User: What chemical problem does this site on the bacterial RNA polymerase sigma-70 region 4 domain-containing protein pose for a 79-residue minibinder?

Target sequence: MQALLAMDDPGCDECFDQAALFRALHECIGHLDEREQLILRAYFGLQQAHPMTLEQIGKILSLTRERVRQLRDRALQRVRAEYGDLLLELSSN

Starting binder: SEEEKAKFIAKVIKFMAKAASKNPPKNLKEAAELFAKYALAIMVEFPDVSKEDLEEAFKEFLKELRKIYKKLKEKKKNQ

Here is the predicted structure of the unmutated complex.
């Protein structure tokens, strides 16, 4: 509360704000399988400054680009199953 | 499409601001935790969403939170 109440102008601290966001995202997916976490973190750039392409991730995992895409989509579907009620509320309004 | 993605993100921010009016997050960490759940929803619905899109959406959410806190501060002054 206090930090947010003191923010008359969020100004030049954008990198601290973004770090807090991606730290929280990192924690939200921490329950997924290790490979799923790696793919989501690398693809979306959740811990690094630069997101990776599916091809780059495939080289790291010794998988094809298409297989990485499939695993990404599976990981997102597991997240969807967990947050389904929230998604329904957004769709209804 | 880019238009559908932008509309969905705007809807998410509006929904979060409404929820935050009822129970405002106490600090940046709690604000980020709240937003992260909705950011996951954006990523699920639009897997092509960029890191920059998520960063801008979070910045806009923080702007909405600042408006909420200003209103709450003014309301307490008037009571």
């Amino acid at each position: 509360m206090q930090a947010l109440l003191a923010m008359d102008d969020p100004g030049c601290d954008e990198c601290f704000d973004q770090a807090a966001l991606f730290r929280a995202l990192h924690e939200c997916i921490g329950h997924l399988d290790e490979r799923e976490q790696l793919i989501l973190r690398a693809y979306f750039g959740l811990q690094q400054a630069h997101p990776m392409t599916l091809e780059q991730i495939g080289k790291i995992l010794s998988l094809t680009r298409e297989r990485v895409r499939q695993l990404r989509d599976r990981a997102l579907q597991r997240v969807r199953a967990e947050y389904g009620d929230l998604l329904l509320e957004l769709s209804s309004n | 499409s880019e238009e559908e993605k932008a509309k969905f993100i705007a809807k998410v921010i509006k929904f979060m601001a409404k929820a935050a009016s009822k129970n405002p997050p106490k600090n940046l960490k709690e604000a980020a935790e709240l937003f992260a759940k909705y950011a996951l929803a954006i990523m699920v619905e639009f897997p092509d969403v960029s890191k920059e899109d998520l960063e801008e959406a979070f910045k806009e959410f923080l702007k909405e939170l600042r408006k909420i806190y200003k209103k709450l501060k003014e309301k307490k002054k008037n009571q």

Expert: The site is mostly helical, mixing leucines and aromatic rings with charged, largely acidic side chains. A binder has to cover the greasy surface while accommodating those charges. Every structure and binding outcome here is a computational estimate, with nothing measured. Each variant is compared with the template, the best design so far, and all mutations are in the binder.

User: Does F15L with A39V do anything to binding?

Expert: Yes, the pair is predicted to weaken it. In helix 1, L15 keeps the phenylalanine's contacts with target E89 and L90. In helix 2, V39 rests against target L25, which alanine only grazes. Binder Y38 loses target L90, but neither mutation can be singled out.

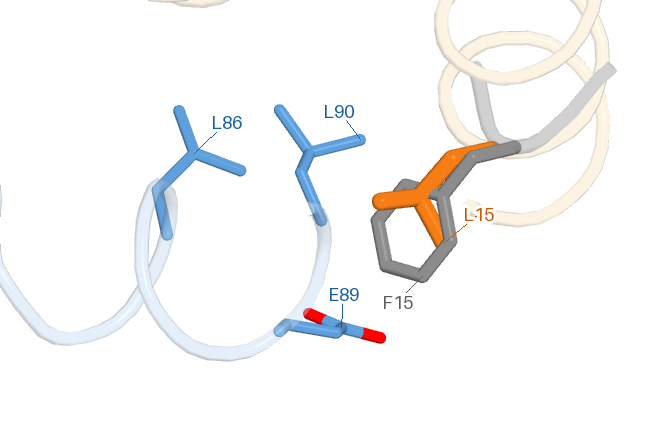
F15L beside target L86, E89 and L90, with the old side chain gray, the new orange and the target blue. Each close-up shows one of several predicted models, with close polar atoms joined by dashes; the description keeps to bonds found in a majority of the models.

User: Would you expect V12I, F58L and R66G together to destabilise the complex?

Expert: Yes, it is likely destabilised. I12 still meets target L90. In helix 3, however, L58 keeps target L21 but loses D17, and G66 gives up arginine's packing against target M7 and D8. Either loss could contribute.

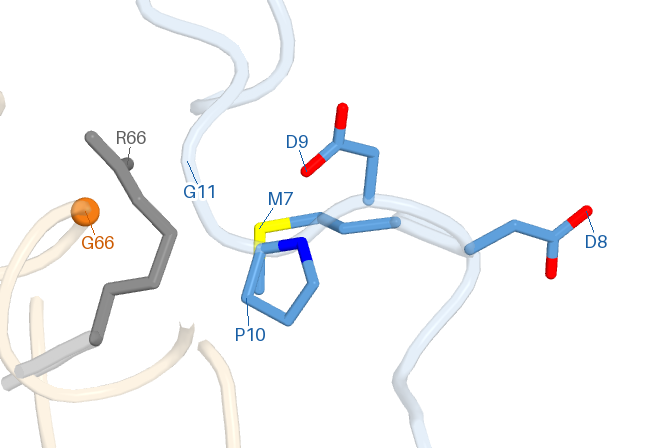
R66G near target M7, D8 and D9.

User: Does binding survive A36M, E55A and F58V intact?

Expert: No, predicted binding falls sharply, with no reliable placement of the binder. In the template, A36 sits against target A24 and L25, E55 against Q18 and F22, and F58 against D17 and L21. Methionine may crowd the first spot while the smaller residues leave gaps.

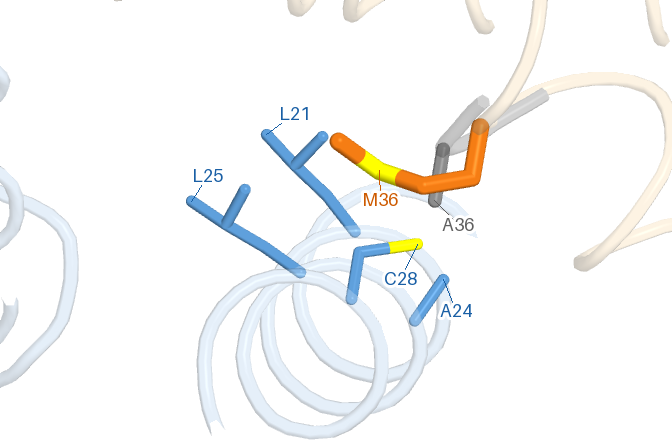
A36M among target L21, A24, L25 and C28.

User: Can I order A41V without worrying about losing binding?

Expert: Yes, predicted binding improves, and this becomes the template. In helix 2, alanine touches target L87, while valine reaches both L86 and L87. Its extra methyl groups probably fill spare hydrophobic space.

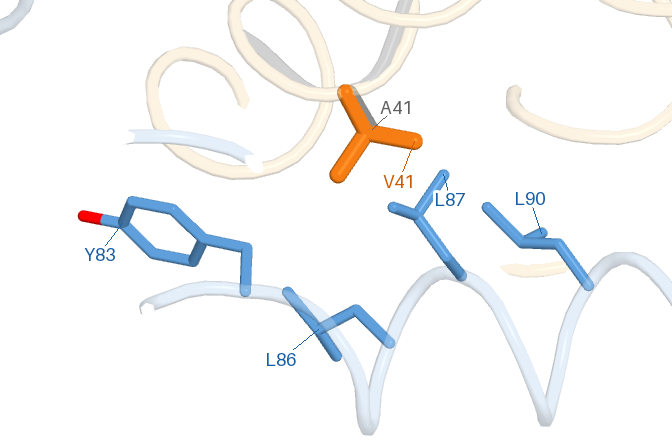
A41V beside target Y83, L86, L87 and L90.

User: Does F15Q do anything to binding at all?

Expert: Not really, it is predicted to be neutral, so the template stays. Glutamine keeps the packing on target L90 and hydrogen-bonds to target E89, which may offset losing the ring.

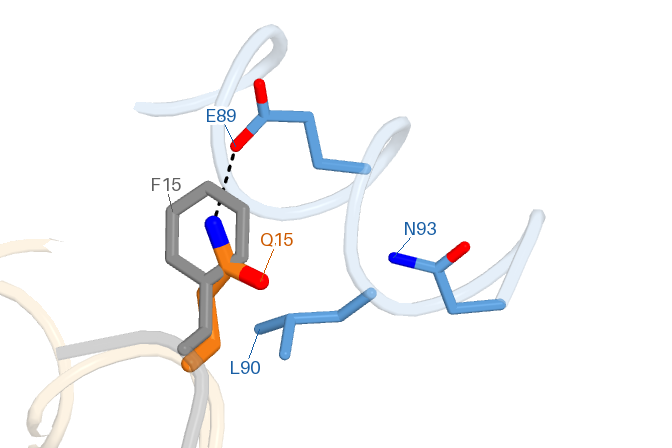
F15Q near target E89, L90 and N93.

User: Would you expect F58H to destabilise the complex?

Expert: Yes, the prediction is much worse. Histidine retains target L21 but loses D17, and neighbouring binder residues lose contacts too. A smaller, more polar ring seems a poor substitute for phenylalanine here.

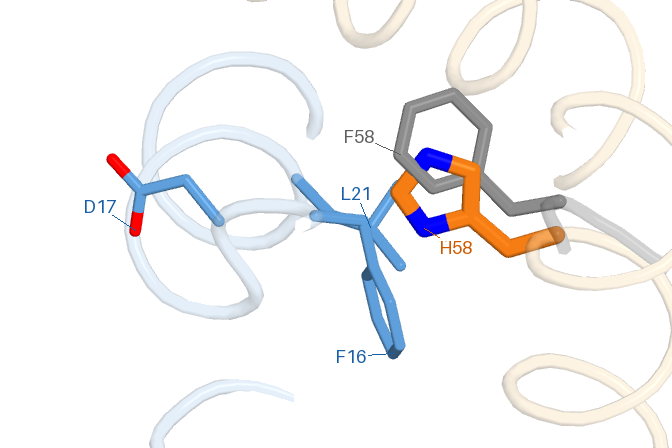
F58H beside target F16, D17 and L21.

User: Does binding survive E45W intact?

Expert: No, it is expected to weaken. At the end of helix 2, tryptophan keeps the contact with target L87 but forfeits glutamate's salt bridge to target R80. The bulky ring apparently offers nothing in return.

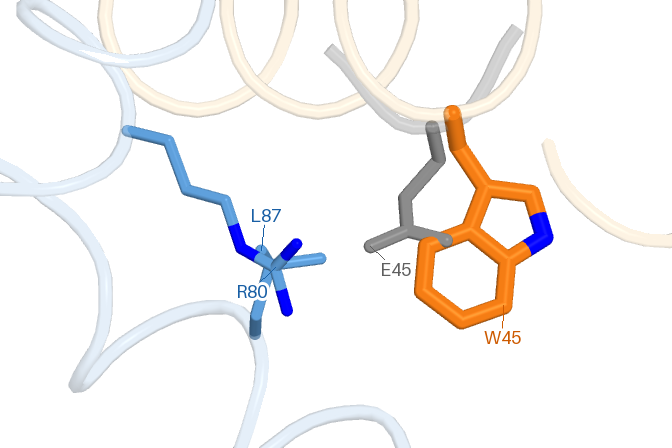
E45W near target R80 and L87.

User: Can I order F35Y, L40Y and V49I together without losing binding?

Expert: No, binding likely drops. Y35 still touches target L21. Y40 hydrogen-bonds to the backbone of target L25 but loses leucine's contact with target Y83. In the loop, I49 only brushes target F44, where valine packs against it. The fit may be poorer, though their individual effects are unresolved.

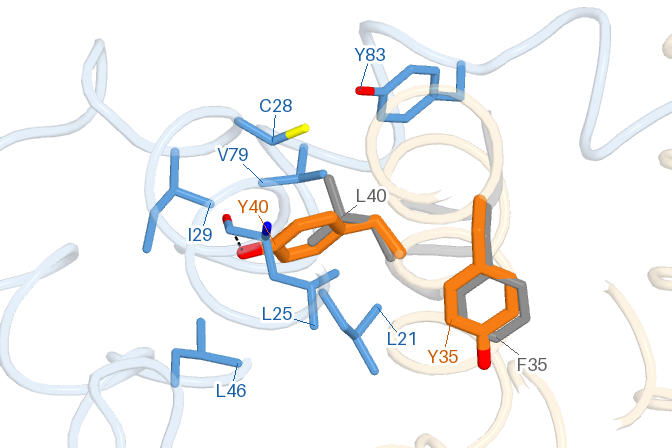
L40Y and F35Y among target L21, L25, C28, I29, V79 and Y83.

User: Does K11R do anything to binding?

Expert: Not really, the prediction is about the same, and K11 stays. Arginine loses packing against target L90 and N93 but keeps the hydrogen bond to that leucine's backbone, which either basic side chain can donate.

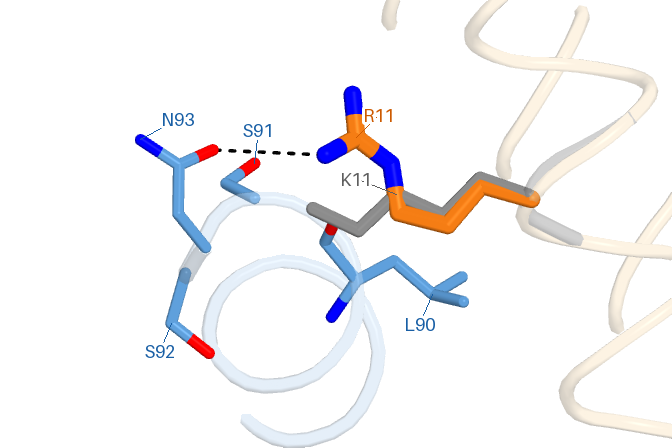
K11R near target L90, S91, S92 and N93.

User: Would you expect L62T to destabilise the complex?

Expert: Yes, it is likely destabilised. Leucine in helix 3 lies against target D17, whereas threonine makes no lasting contact. It is probably too short, and it generally suits helices less well.

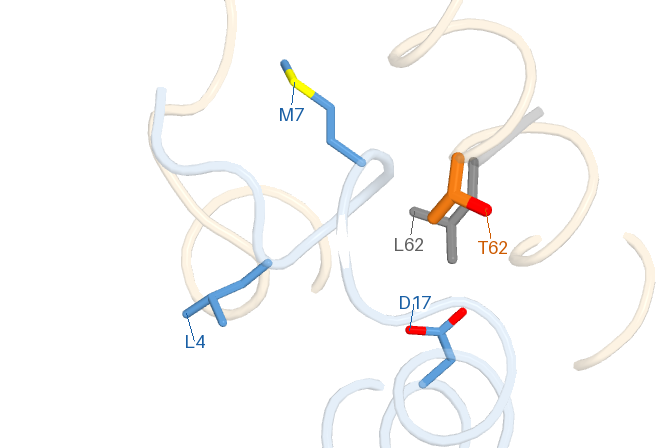
L62T near target L4, M7 and D17.

User: Does binding survive V12A, E45Q and K51G intact?

Expert: Yes, and it is predicted to improve, so all three enter the template. A12 still touches target L90. Q45 keeps target L87 without the R80 salt bridge. G51 trades lysine's packing on target F22, G45 and P51, and its hydrogen bonds, for a backbone-to-backbone hydrogen bond with target F44. Glycine may allow a closer approach, but the credit is shared. The result also suggests that the lost salt bridge may not fully explain E45W.

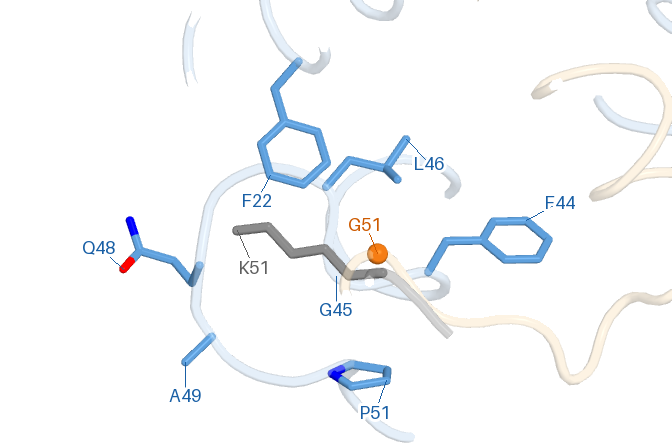
K51G near target F22, F44, G45 and P51.

User: Can I order N27S without worrying about losing binding?

Expert: Yes, predicted binding holds steady, though the template keeps N27. This loop position is peripheral: asparagine skims target A3, and serine skims target M1 and L4.

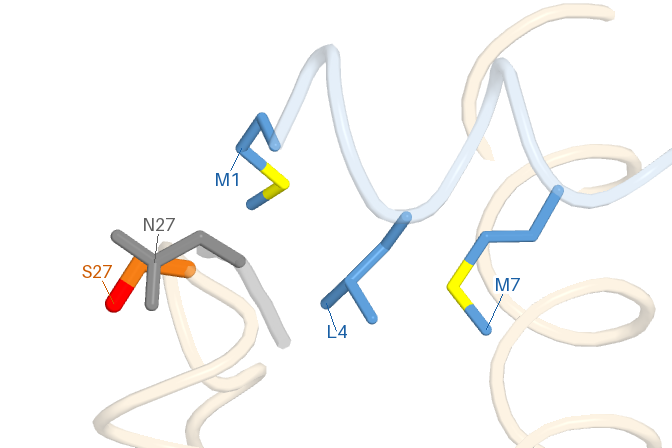
N27S near target M1, L4 and M7.

User: Does K37N do anything to binding at all?

Expert: Yes, it greatly weakens predicted binding. Lysine in helix 2 lies against target Y83. With asparagine, the binder docks differently, and N37 touches target F22 and hydrogen-bonds to target H26. Lysine's long carbon chain may help hold the original arrangement.

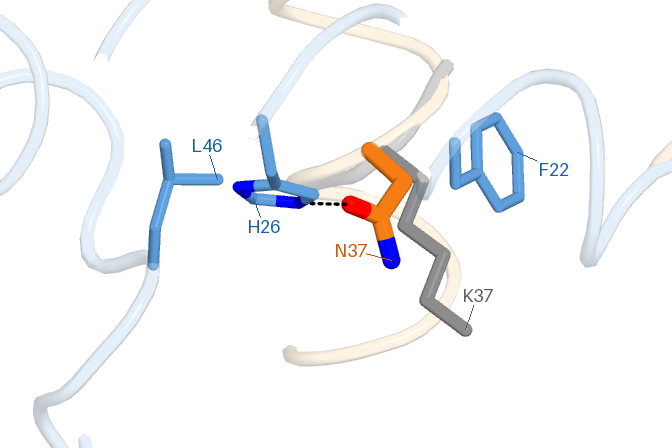
K37N with target F22, H26 and L46, the two binders superimposed.

User: Would you expect L28I, L65F and K73L together to destabilise the complex?

Expert: Yes, severely in the prediction, which finds no dependable binding arrangement. In the template, L28 contacts target F16 and A20, while L65 and K73 only graze target M7 and L5, respectively. Those contacts don't reveal which change is responsible.

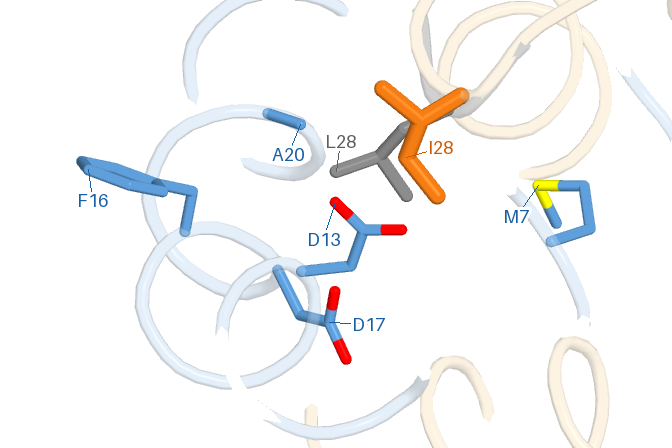
L28I overlaid on the template's pose, near target M7, F16 and A20.

User: Does binding survive E55I and K59R intact?

Expert: Yes, computed binding improves, and both join the template. In helix 3, I55 gives up a hydrogen bond to target Q18 but keeps packing on Q18 and F22. K59 has no persistent contact in the preceding template, whereas R59 packs against target E14 and D17, hydrogen-bonds to the E14 backbone and forms a salt bridge with D17. Both changes plausibly suit their surroundings, but neither is tested alone.

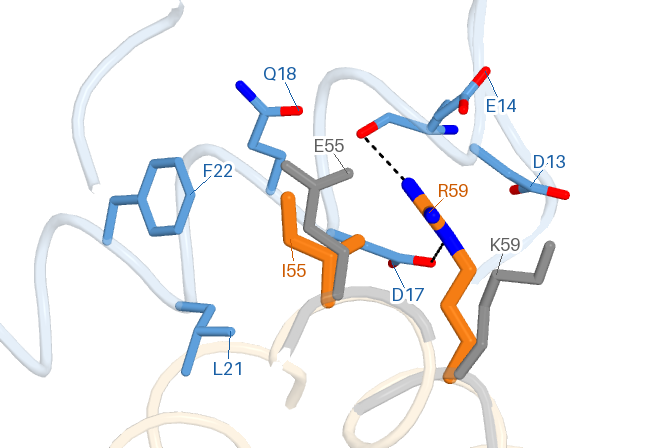
E55I and K59R beside target E14, D17, Q18 and F22.

User: Can I order L40E without worrying about losing binding?

Expert: No, binding likely drops steeply. Leucine nestles among target L25, C28, I29, V79 and Y83. Glutamate loses L25 and I29 and brings its charge near target E82. Burying an acid in a greasy pocket beside another acid is probably costly.

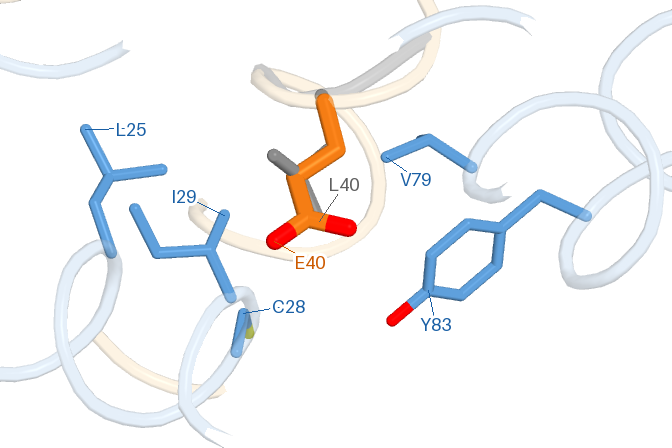
L40E among target L25, C28, I29, V79 and Y83.

User: Does F15Q with Y69L do anything to binding?

Expert: Not really, the pair is predicted to be neutral and is not kept. Q15 again hydrogen-bonds to target E89, this time without packing on L90. In helix 3, L69 retains target M1 and L4 and adds L5, while binder R59 loses its packing on target D17. Gains and losses may cancel.

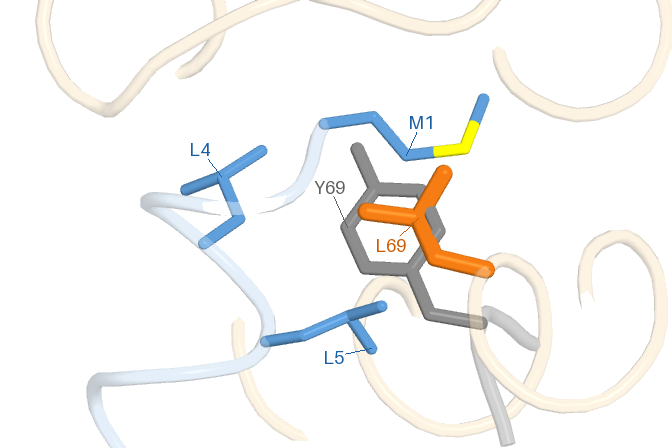
Y69L beside target M1, L4 and L5.

User: Which design comes out best?

Expert: The one carrying V12A, A41V, E45Q, K51G, E55I and K59R. It is predicted to bind far better than the start, with a confidently modelled interface.

Final binder: SEEEKAKFIAKAIKFMAKAASKNPPKNLKEAAELFAKYALVIMVQFPDVSGEDLIEAFREFLKELRKIYKKLKEKKKNQ

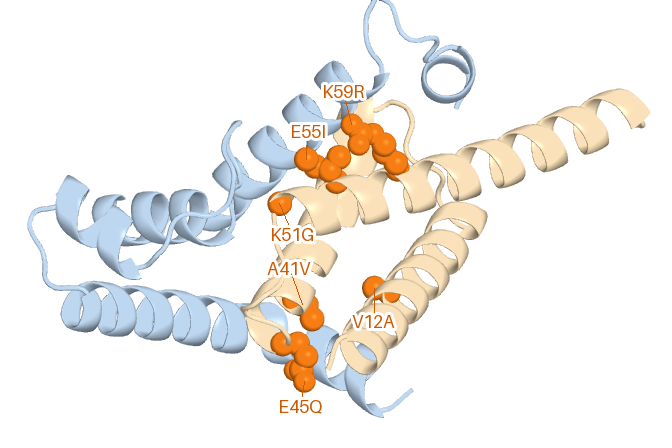
The final complex, with the target pale blue, the binder pale orange and side chains that differ from the start as orange spheres.

User: What does this target want from a binder?

Expert: The predictions favor a hydrophobic core on binder helix 2: L40 in the pocket around target L25, C28 and V79, V41 against target L86 and L87, and the long chain of K37 against target Y83. On helix 3, they favor F58 over target D17 and L21, with L62 alongside.

With less certainty, since these arrive in groups, they favor small A12, neutral Q45, G51 beside the backbone of target F44, nonpolar I55 against target F22, and R59 facing the acidic target E14 and D17. Binder positions 11, 15 and 27 tolerate the single substitutions tried.

They argue against an acid at binder position 40, histidine at 58, short polar residues at 37 or 62, and tryptophan at 45. A new hydrogen bond is no guarantee of better predicted binding when hydrophobic packing is lost with it.